Interface edits in a nanobody designed against ribonuclease VapC

The nanobody (VHH) covers a surface of VapC, a ribonuclease from Actinomycetes, formed mainly by a helix near the N-terminus and by the strand and loop that end the chain. All structures and effects on binding described here are computed, and none has been measured.

Target sequence: MIEFLIDTSAAGRLLLDPSVRKAWEEPLDAGLIALCDAVELELLYGAQSLADRLRKKDLFDGLFGWAVTPDDVWVRAHRTQQLLTEHGQHRSAGLPDLVIAATAAANNLTVLHYDHDFETVARVTGQPTQWISAPGSIS

Starting nanobody: QVQLVETGGGLVQPGGSLRLSCTASGFTFRQYPMTWYRQAPGKQRELVAVILPIGSFTNYTDSVRGRFTISRDNTKNMVYLQMNSLKPEDTAVYYCNVLGSDSWGQGTQVTVSS

Predicted structure:
Amino acid sequence: MIEFLIDTSAAGRLLLDPSVRKAWEEPLDAGLIALCDAVELELLYGAQSLADRLRKKDLFDGLFGWAVTPDDVWVRAHRTQQLLTEHGQHRSAGLPDLVIAATAAANNLTVLHYDHDFETVARVTGQPTQWISAPGSIS
Amino acid sequence: QVQLVETGGGLVQPGGSLRLSCTASGFTFRQYPMTWYRQAPGKQRELVAVILPIGSFTNYTDSVRGRFTISRDNTKNMVYLQMNSLKPEDTAVYYCNVLGSDSWGQGTQVTVSS
Repeated sequence: MIEFLIDTSAAGRLLLDPSVRKAWEEPLDAGLIALCDAVELELLYGAQSLADRLRKKDLFDGLFGWAVTPDDVWVRAHRTQQLLTEHGQHRSAGLPDLVIAATAAANNLTVLHYDHDFETVARVTGQPTQWISAPGSIS
Repeated sequence: QVQLVETGGGLVQPGGSLRLSCTASGFTFRQYPMTWYRQAPGKQRELVAVILPIGSFTNYTDSVRGRFTISRDNTKNMVYLQMNSLKPEDTAVYYCNVLGSDSWGQGTQVTVSS
């Protein structure tokens, strides 16, 4: 059963940092960590060629489950941005963050992230979040 | 400030057991994976064990799997390492940490020798 939707920066750390990979390899191997369209597009943005893109997509399909972007993603994104604005925090979550958070909430998934902005989003949505590892400075 | 205080080390004979404790403060403990590392003289610090806050998932380096058990108490902000069937090659200073942090405590010395 999928439990996590991984955001772009956390996915990068999972793929490149051996300690992060070791920590999360059991949930990953058990199929508990999913991508979504927004995250996959951001990861594939870095492809160096079509051949590289196809290879990366095969890798991701083998590693991650899939979280379907909800039909009402834009309604959810607007609602979240309004809630953030009520607290003066709307600039803390860009468009991809809003889509990722909406997708996680719609699929009842924990956002697995490496981005303080998801903690700010969660303060207004109440959705669960999890740091994949500590940022370089925790304070 | 991240602060980590390791205790429970000591001198023990091969085959013996020790339980290490780590008190963590200065951050939201339950939000992060916690780790134990060890460093033997002349060697690089190596990951020993990790525990995730959600799902109670744990993992270990191969040399300790089946002998060591990591656990955590999120209400007390504590991490533990139960070390059984200790071997001389387990001799090291043991450190707990938040996964990905460069903030280290002083560690606790474990010496396994007859």

Residues are numbered sequentially along each chain, not by an antibody scheme. The nanobody's CDR2 lies mostly along target residues K22 to P27, while CDR1 and CDR3 lie mostly along Q130 to I138. Each variant carries one nanobody edit and is compared with the parent sequence, the best design up to that point.

1. L99→Q edits a CDR3 leucine that rests against target S19 and S133 and forms a main-chain hydrogen bond with A134. The edit is predicted to destabilize the complex. The variant has no reliable pose. Glutamine could make the same main-chain bond, so the cost probably lies in putting a polar amide where a nonpolar side chain was packed.

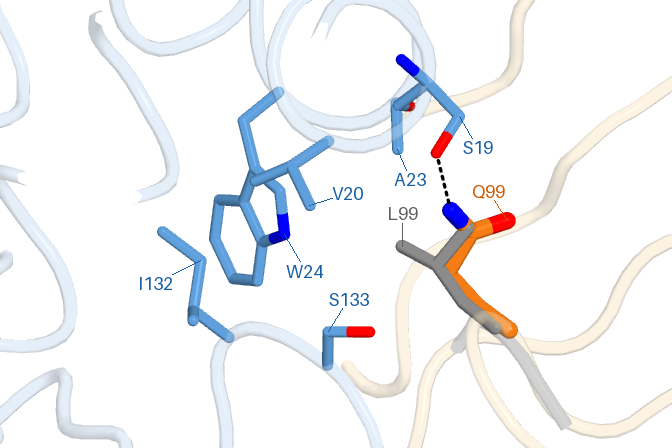
L99→Q near target S19, I132 and S133, with the old side chain in gray, the new one in orange and target residues in blue. In every panel, a dashed line is a polar contact in that particular model; the text goes by what most predictions agree on, which may be fewer bonds.

2. In CDR2, N59 lies against target K22 and hydrogen-bonds to both its backbone and the side chain of E25. With N59→D, the nanobody is much less likely to bind, by the model, and its placement becomes uncertain. Aspartate has nearly the same shape but lacks the amide hydrogen-bond donor, and its negative charge probably repels E25.

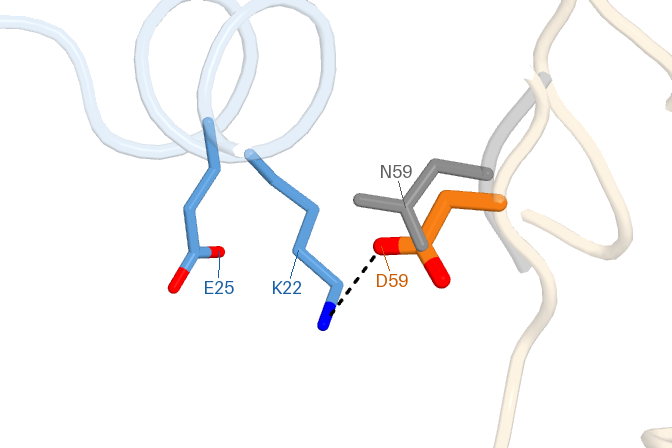
N59→D beside target K22 and E25.

3. N59→F replaces the same link to target K22 and E25 with an aromatic ring. The complex is predicted to be destabilized. F59 still touches K22, but both hydrogen bonds disappear. Nanobody L47 and R65 no longer lie close to K22, and L99 loses target S19. Packing alone apparently cannot replace the amide's polar contacts.

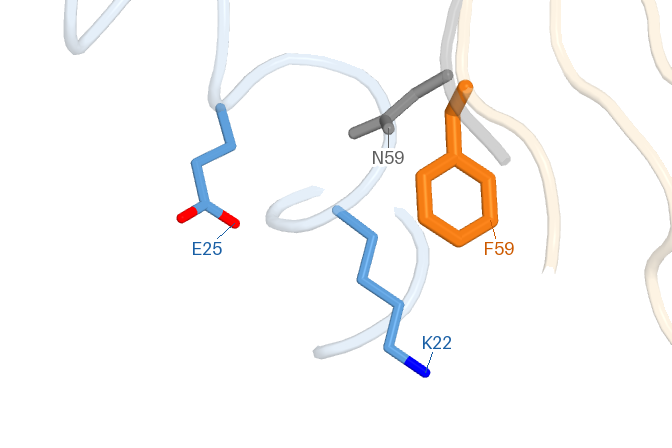
N59→F with target K22 and E25.

4. P53→L changes a CDR2 proline that sits against target Q130. The edit is predicted to destabilize the complex greatly, and no dependable pose emerges. Leucine is larger and frees a backbone that proline restrains, so either crowding or a change in loop shape could be responsible.

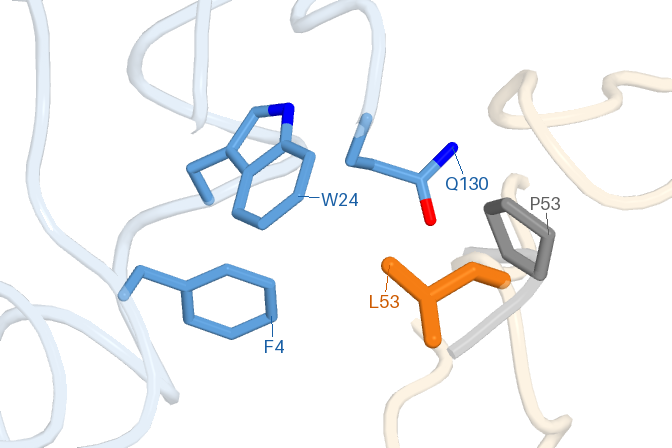
P53→L among target F4, W24 and Q130.

5. The ring of Y32, in CDR1, spans target W131, A134 and I138. Y32→L makes the nanobody less likely to bind, by the model. L32 retains only W131, and nanobody V98 also loses I138. Leucine is hydrophobic but seems too short to reach across this patch as a flat ring does.

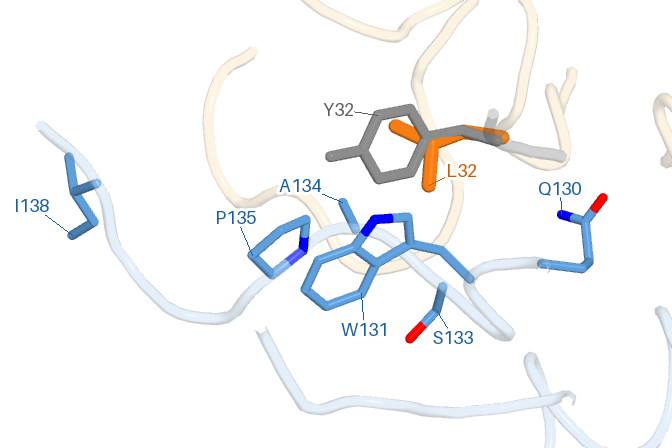
Y32→L facing target W131, A134 and I138.

6. L99→S puts a small hydroxyl-bearing side chain in place of the leucine against target S19 and S133. A large destabilization of the complex is predicted. The model cannot place this variant with confidence. Serine is polar like glutamine but also much shorter, and probably leaves the leucine's space unfilled.

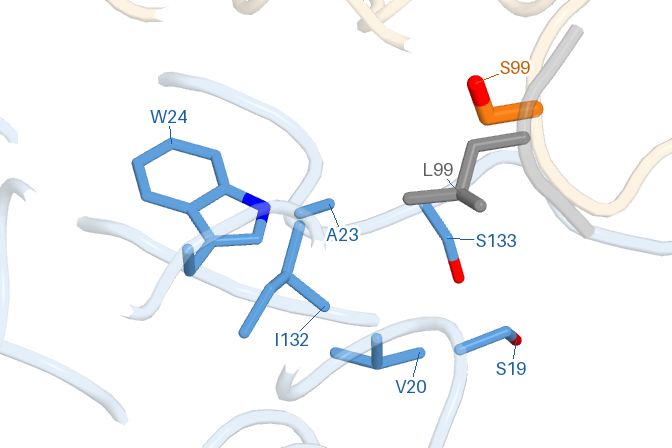
L99→S near target S19, I132 and S133.

7. Y32→V exchanges the ring that covers target W131, A134 and I138 for a short, branched side chain. By the model, this variant is far less likely to bind. Its contacts cannot be assigned reliably, but valine has even less reach than leucine, which fits a need for broad coverage here.

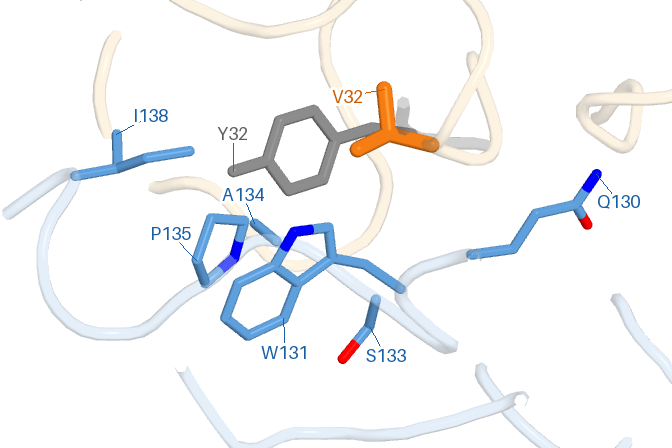
Y32→V facing target W131, A134 and I138.

8. L52→A shortens a CDR2 leucine that nestles among A23, W24 and P27 on the target helix. The edit is predicted to destabilize the complex severely, leaving no well-defined pose. These three residues offer a nonpolar surface, and a single methyl group probably buries too little of it.

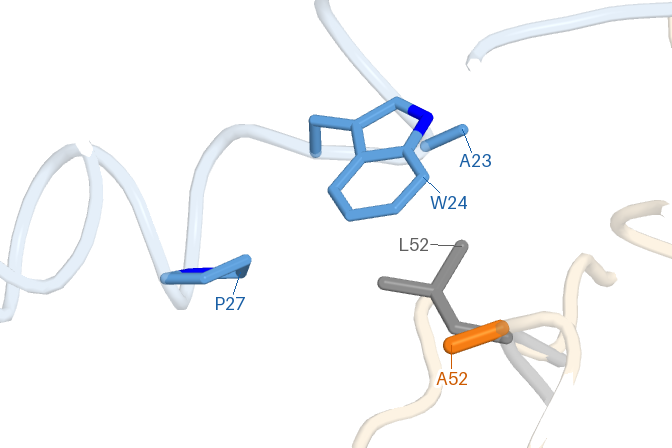
L52→A against target A23, W24 and P27.

9. P33, in CDR1, touches target W24 and I132, bridging the helix and the C-terminal segment. P33→Y leaves the nanobody much less likely to bind, by the model. No trustworthy pose is found. Tyrosine may be too bulky for this junction, and losing proline may also loosen the loop.

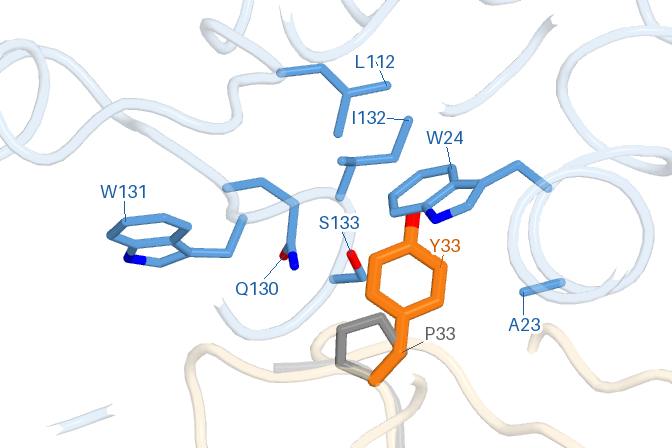
P33→Y near target W24 and I132, with the variant laid onto the parent's pose.

10. Y32→F removes only the hydroxyl from the ring lying on target W131, A134 and I138. This edit is predicted to stabilize the complex. F32 keeps all three contacts and adds S133 and P135, although nanobody L47 loses target K22. Without the hydroxyl, the ring may settle more closely against this largely nonpolar loop. The variant becomes the parent sequence.

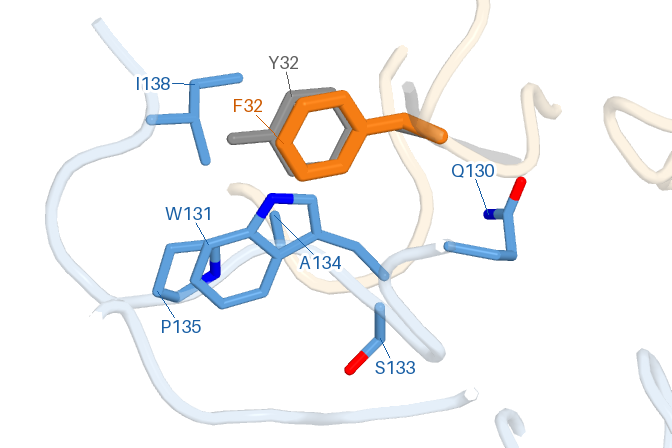
Y32→F along target W131, S133, A134, P135 and I138.

11. P33→Y is now made next to F32, again replacing the proline against target W24 and I132. The complex is predicted to be strongly destabilized, and the pose is again unresolved. Changing the neighboring ring apparently does nothing to make tyrosine acceptable here.

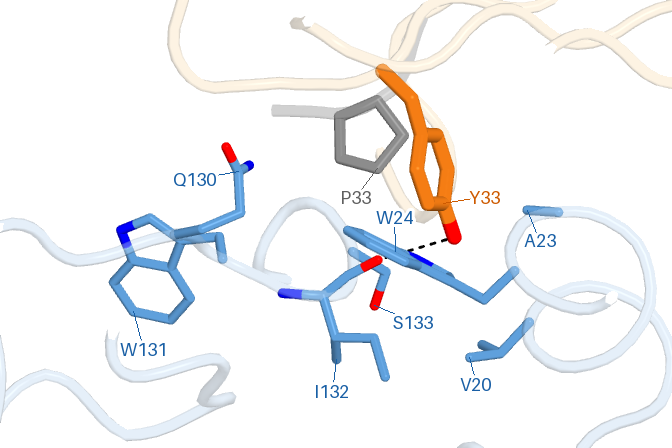
P33→Y near target W24, W131 and I132.

12. L99→Y introduces an aromatic side chain where leucine meets target S19 and S133. The variant is far less likely to bind, by the model, and has no convincing pose. Since a smaller residue also fares poorly, the site probably has a limited size range that tyrosine exceeds.

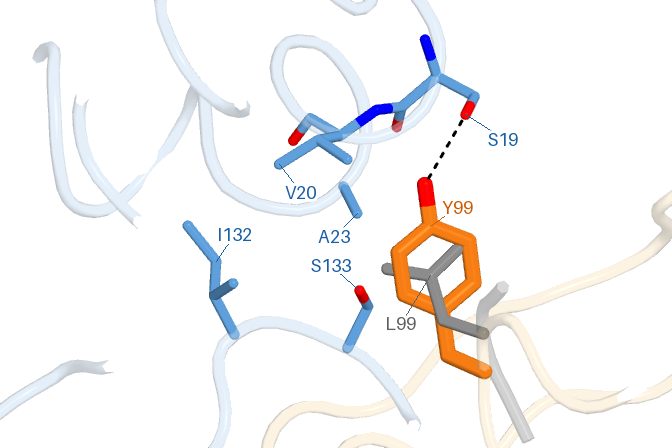
L99→Y near target S19, I132 and S133.

13. In the parent sequence, Q31 of CDR1 hydrogen-bonds to target E119 and T129, uses its backbone to bond with Q130 and W131, and also leans on W131. Q31→R is predicted to destabilize the complex. R31 forms a salt bridge with E119 and keeps the Q130 bond, but gives up T129 and both W131 contacts. Elsewhere, nanobody P33 loses target I132, while L47 regains K22. The new charge pair seemingly does not repay the loss of glutamine's closer fit along the strand.

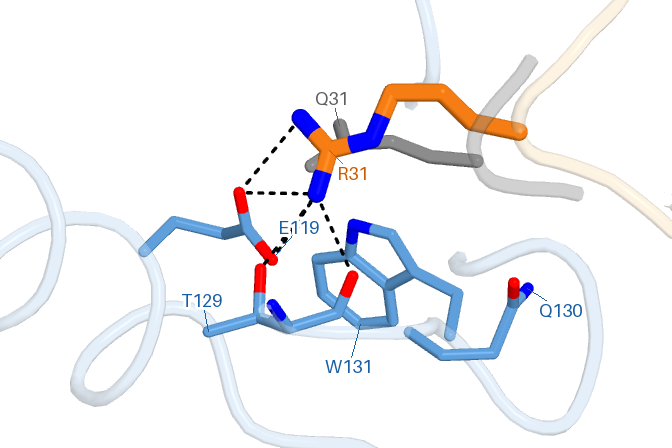
Q31→R with target E119, T129, Q130 and W131.

14. L99→V keeps a nonpolar side chain at the position touching target S19 and S133, but one carbon smaller. The edit is predicted to destabilize the complex sharply, and the pose is uncertain. Valine branches nearer the backbone and reaches less far, suggesting that leucine's shape matters as well as its hydrophobicity.

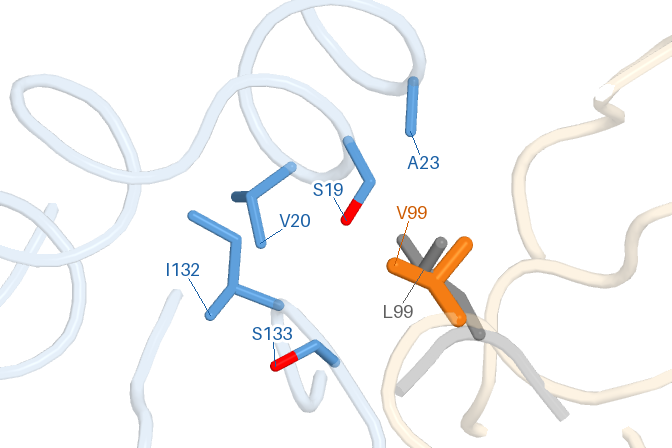
L99→V near target S19, I132 and S133.

15. G55→P alters a CDR2 glycine that has no persistent contact with the target. By the model, the variant is more likely to bind. P55 rests on target F4, and the backbone of neighboring I54 gains a hydrogen bond to Q130, although Q31 no longer packs against W131 and F32 loses S133. Proline probably helps by covering a nonpolar spot and stiffening the loop. This variant, carrying F32 and P55, becomes the parent sequence.

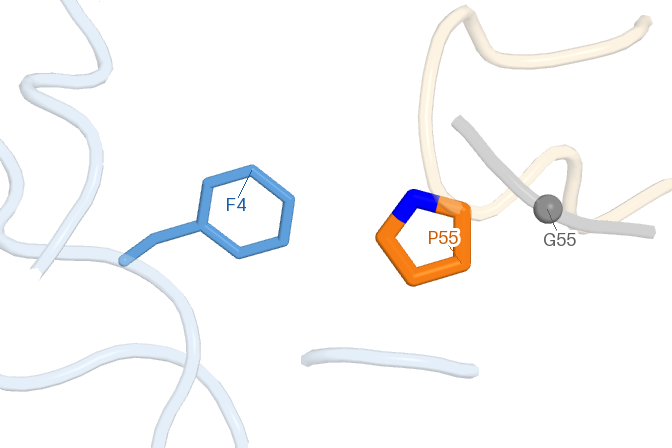
G55→P beside target F4.

16. F32→Y restores the hydroxyl to the ring that now contacts target W131, A134, P135 and I138. The predicted stability of the complex is about unchanged. Y32 gains a hydrogen bond to W131 and still touches W131 and I138, but loses A134 and P135. The bond may offset the lost packing, so phenylalanine's earlier advantage is not evident alongside P55. The parent sequence keeps F32.

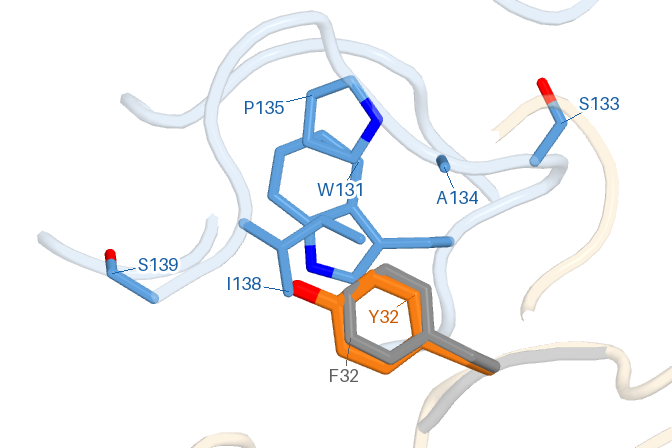
F32→Y facing target W131, A134, P135 and I138.

17. V50→L lengthens a CDR2 side chain that sits against target A23. The nanobody becomes less likely to bind, by the model. L50 touches A23 and nothing new, while nanobody N59 loses its bond to the backbone of target K22. Nanobody R65 also moves away from the like charge of K22, with no net benefit. The extra bulk may push this edge of the nanobody off the helix.

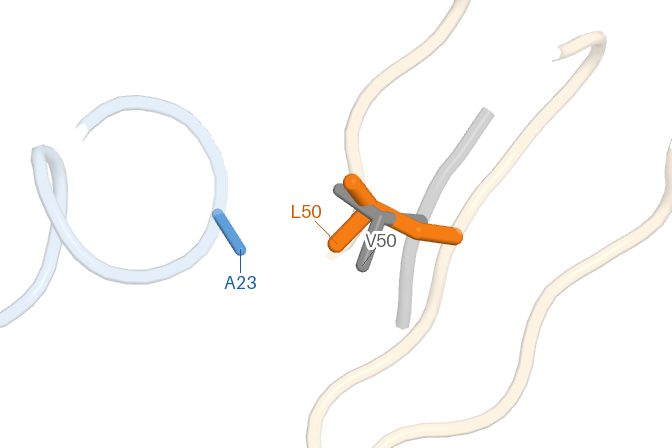
V50→L against target A23.

The best design overall carries Y32→F and G55→P. It has a confidently modelled interface and is predicted to form a much more stable complex than the starting nanobody.

Final nanobody: QVQLVETGGGLVQPGGSLRLSCTASGFTFRQFPMTWYRQAPGKQRELVAVILPIPSFTNYTDSVRGRFTISRDNTKNMVYLQMNSLKPEDTAVYYCNVLGSDSWGQGTQVTVSS

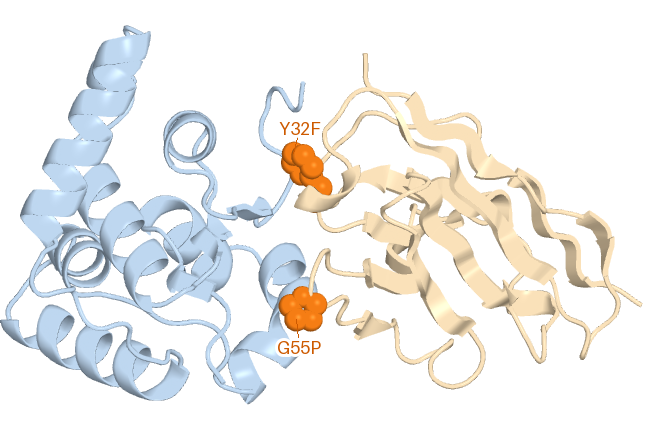
The whole final complex, with the target in pale blue, the nanobody in pale orange and the changed side chains, F32 and P55, as orange spheres.

Along the target helix, the predictions favor closely fitted side chains: leucine at nanobody position 52 against A23, W24 and P27, valine at 50 against A23, and asparagine at 59 to bond with the K22 backbone and E25. Along the C-terminal segment, they favor glutamine at 31 for its hydrogen bonds, an aromatic ring at 32 over W131 and I138, and leucine at 99 beside S133. Phenylalanine and tyrosine serve about equally at 32 once P55 is present. Proline is preferred at 33 and 53, and at 55, where it extends the interface to target F4.

The predictions disfavor added bulk at nanobody positions 33, 50 and 53, smaller aliphatic side chains at 32 and 52, and polar, shorter or aromatic replacements at 99. They also argue against an acid or a ring at 59, and against trading the hydrogen bonds of Q31 for a salt bridge to target E119.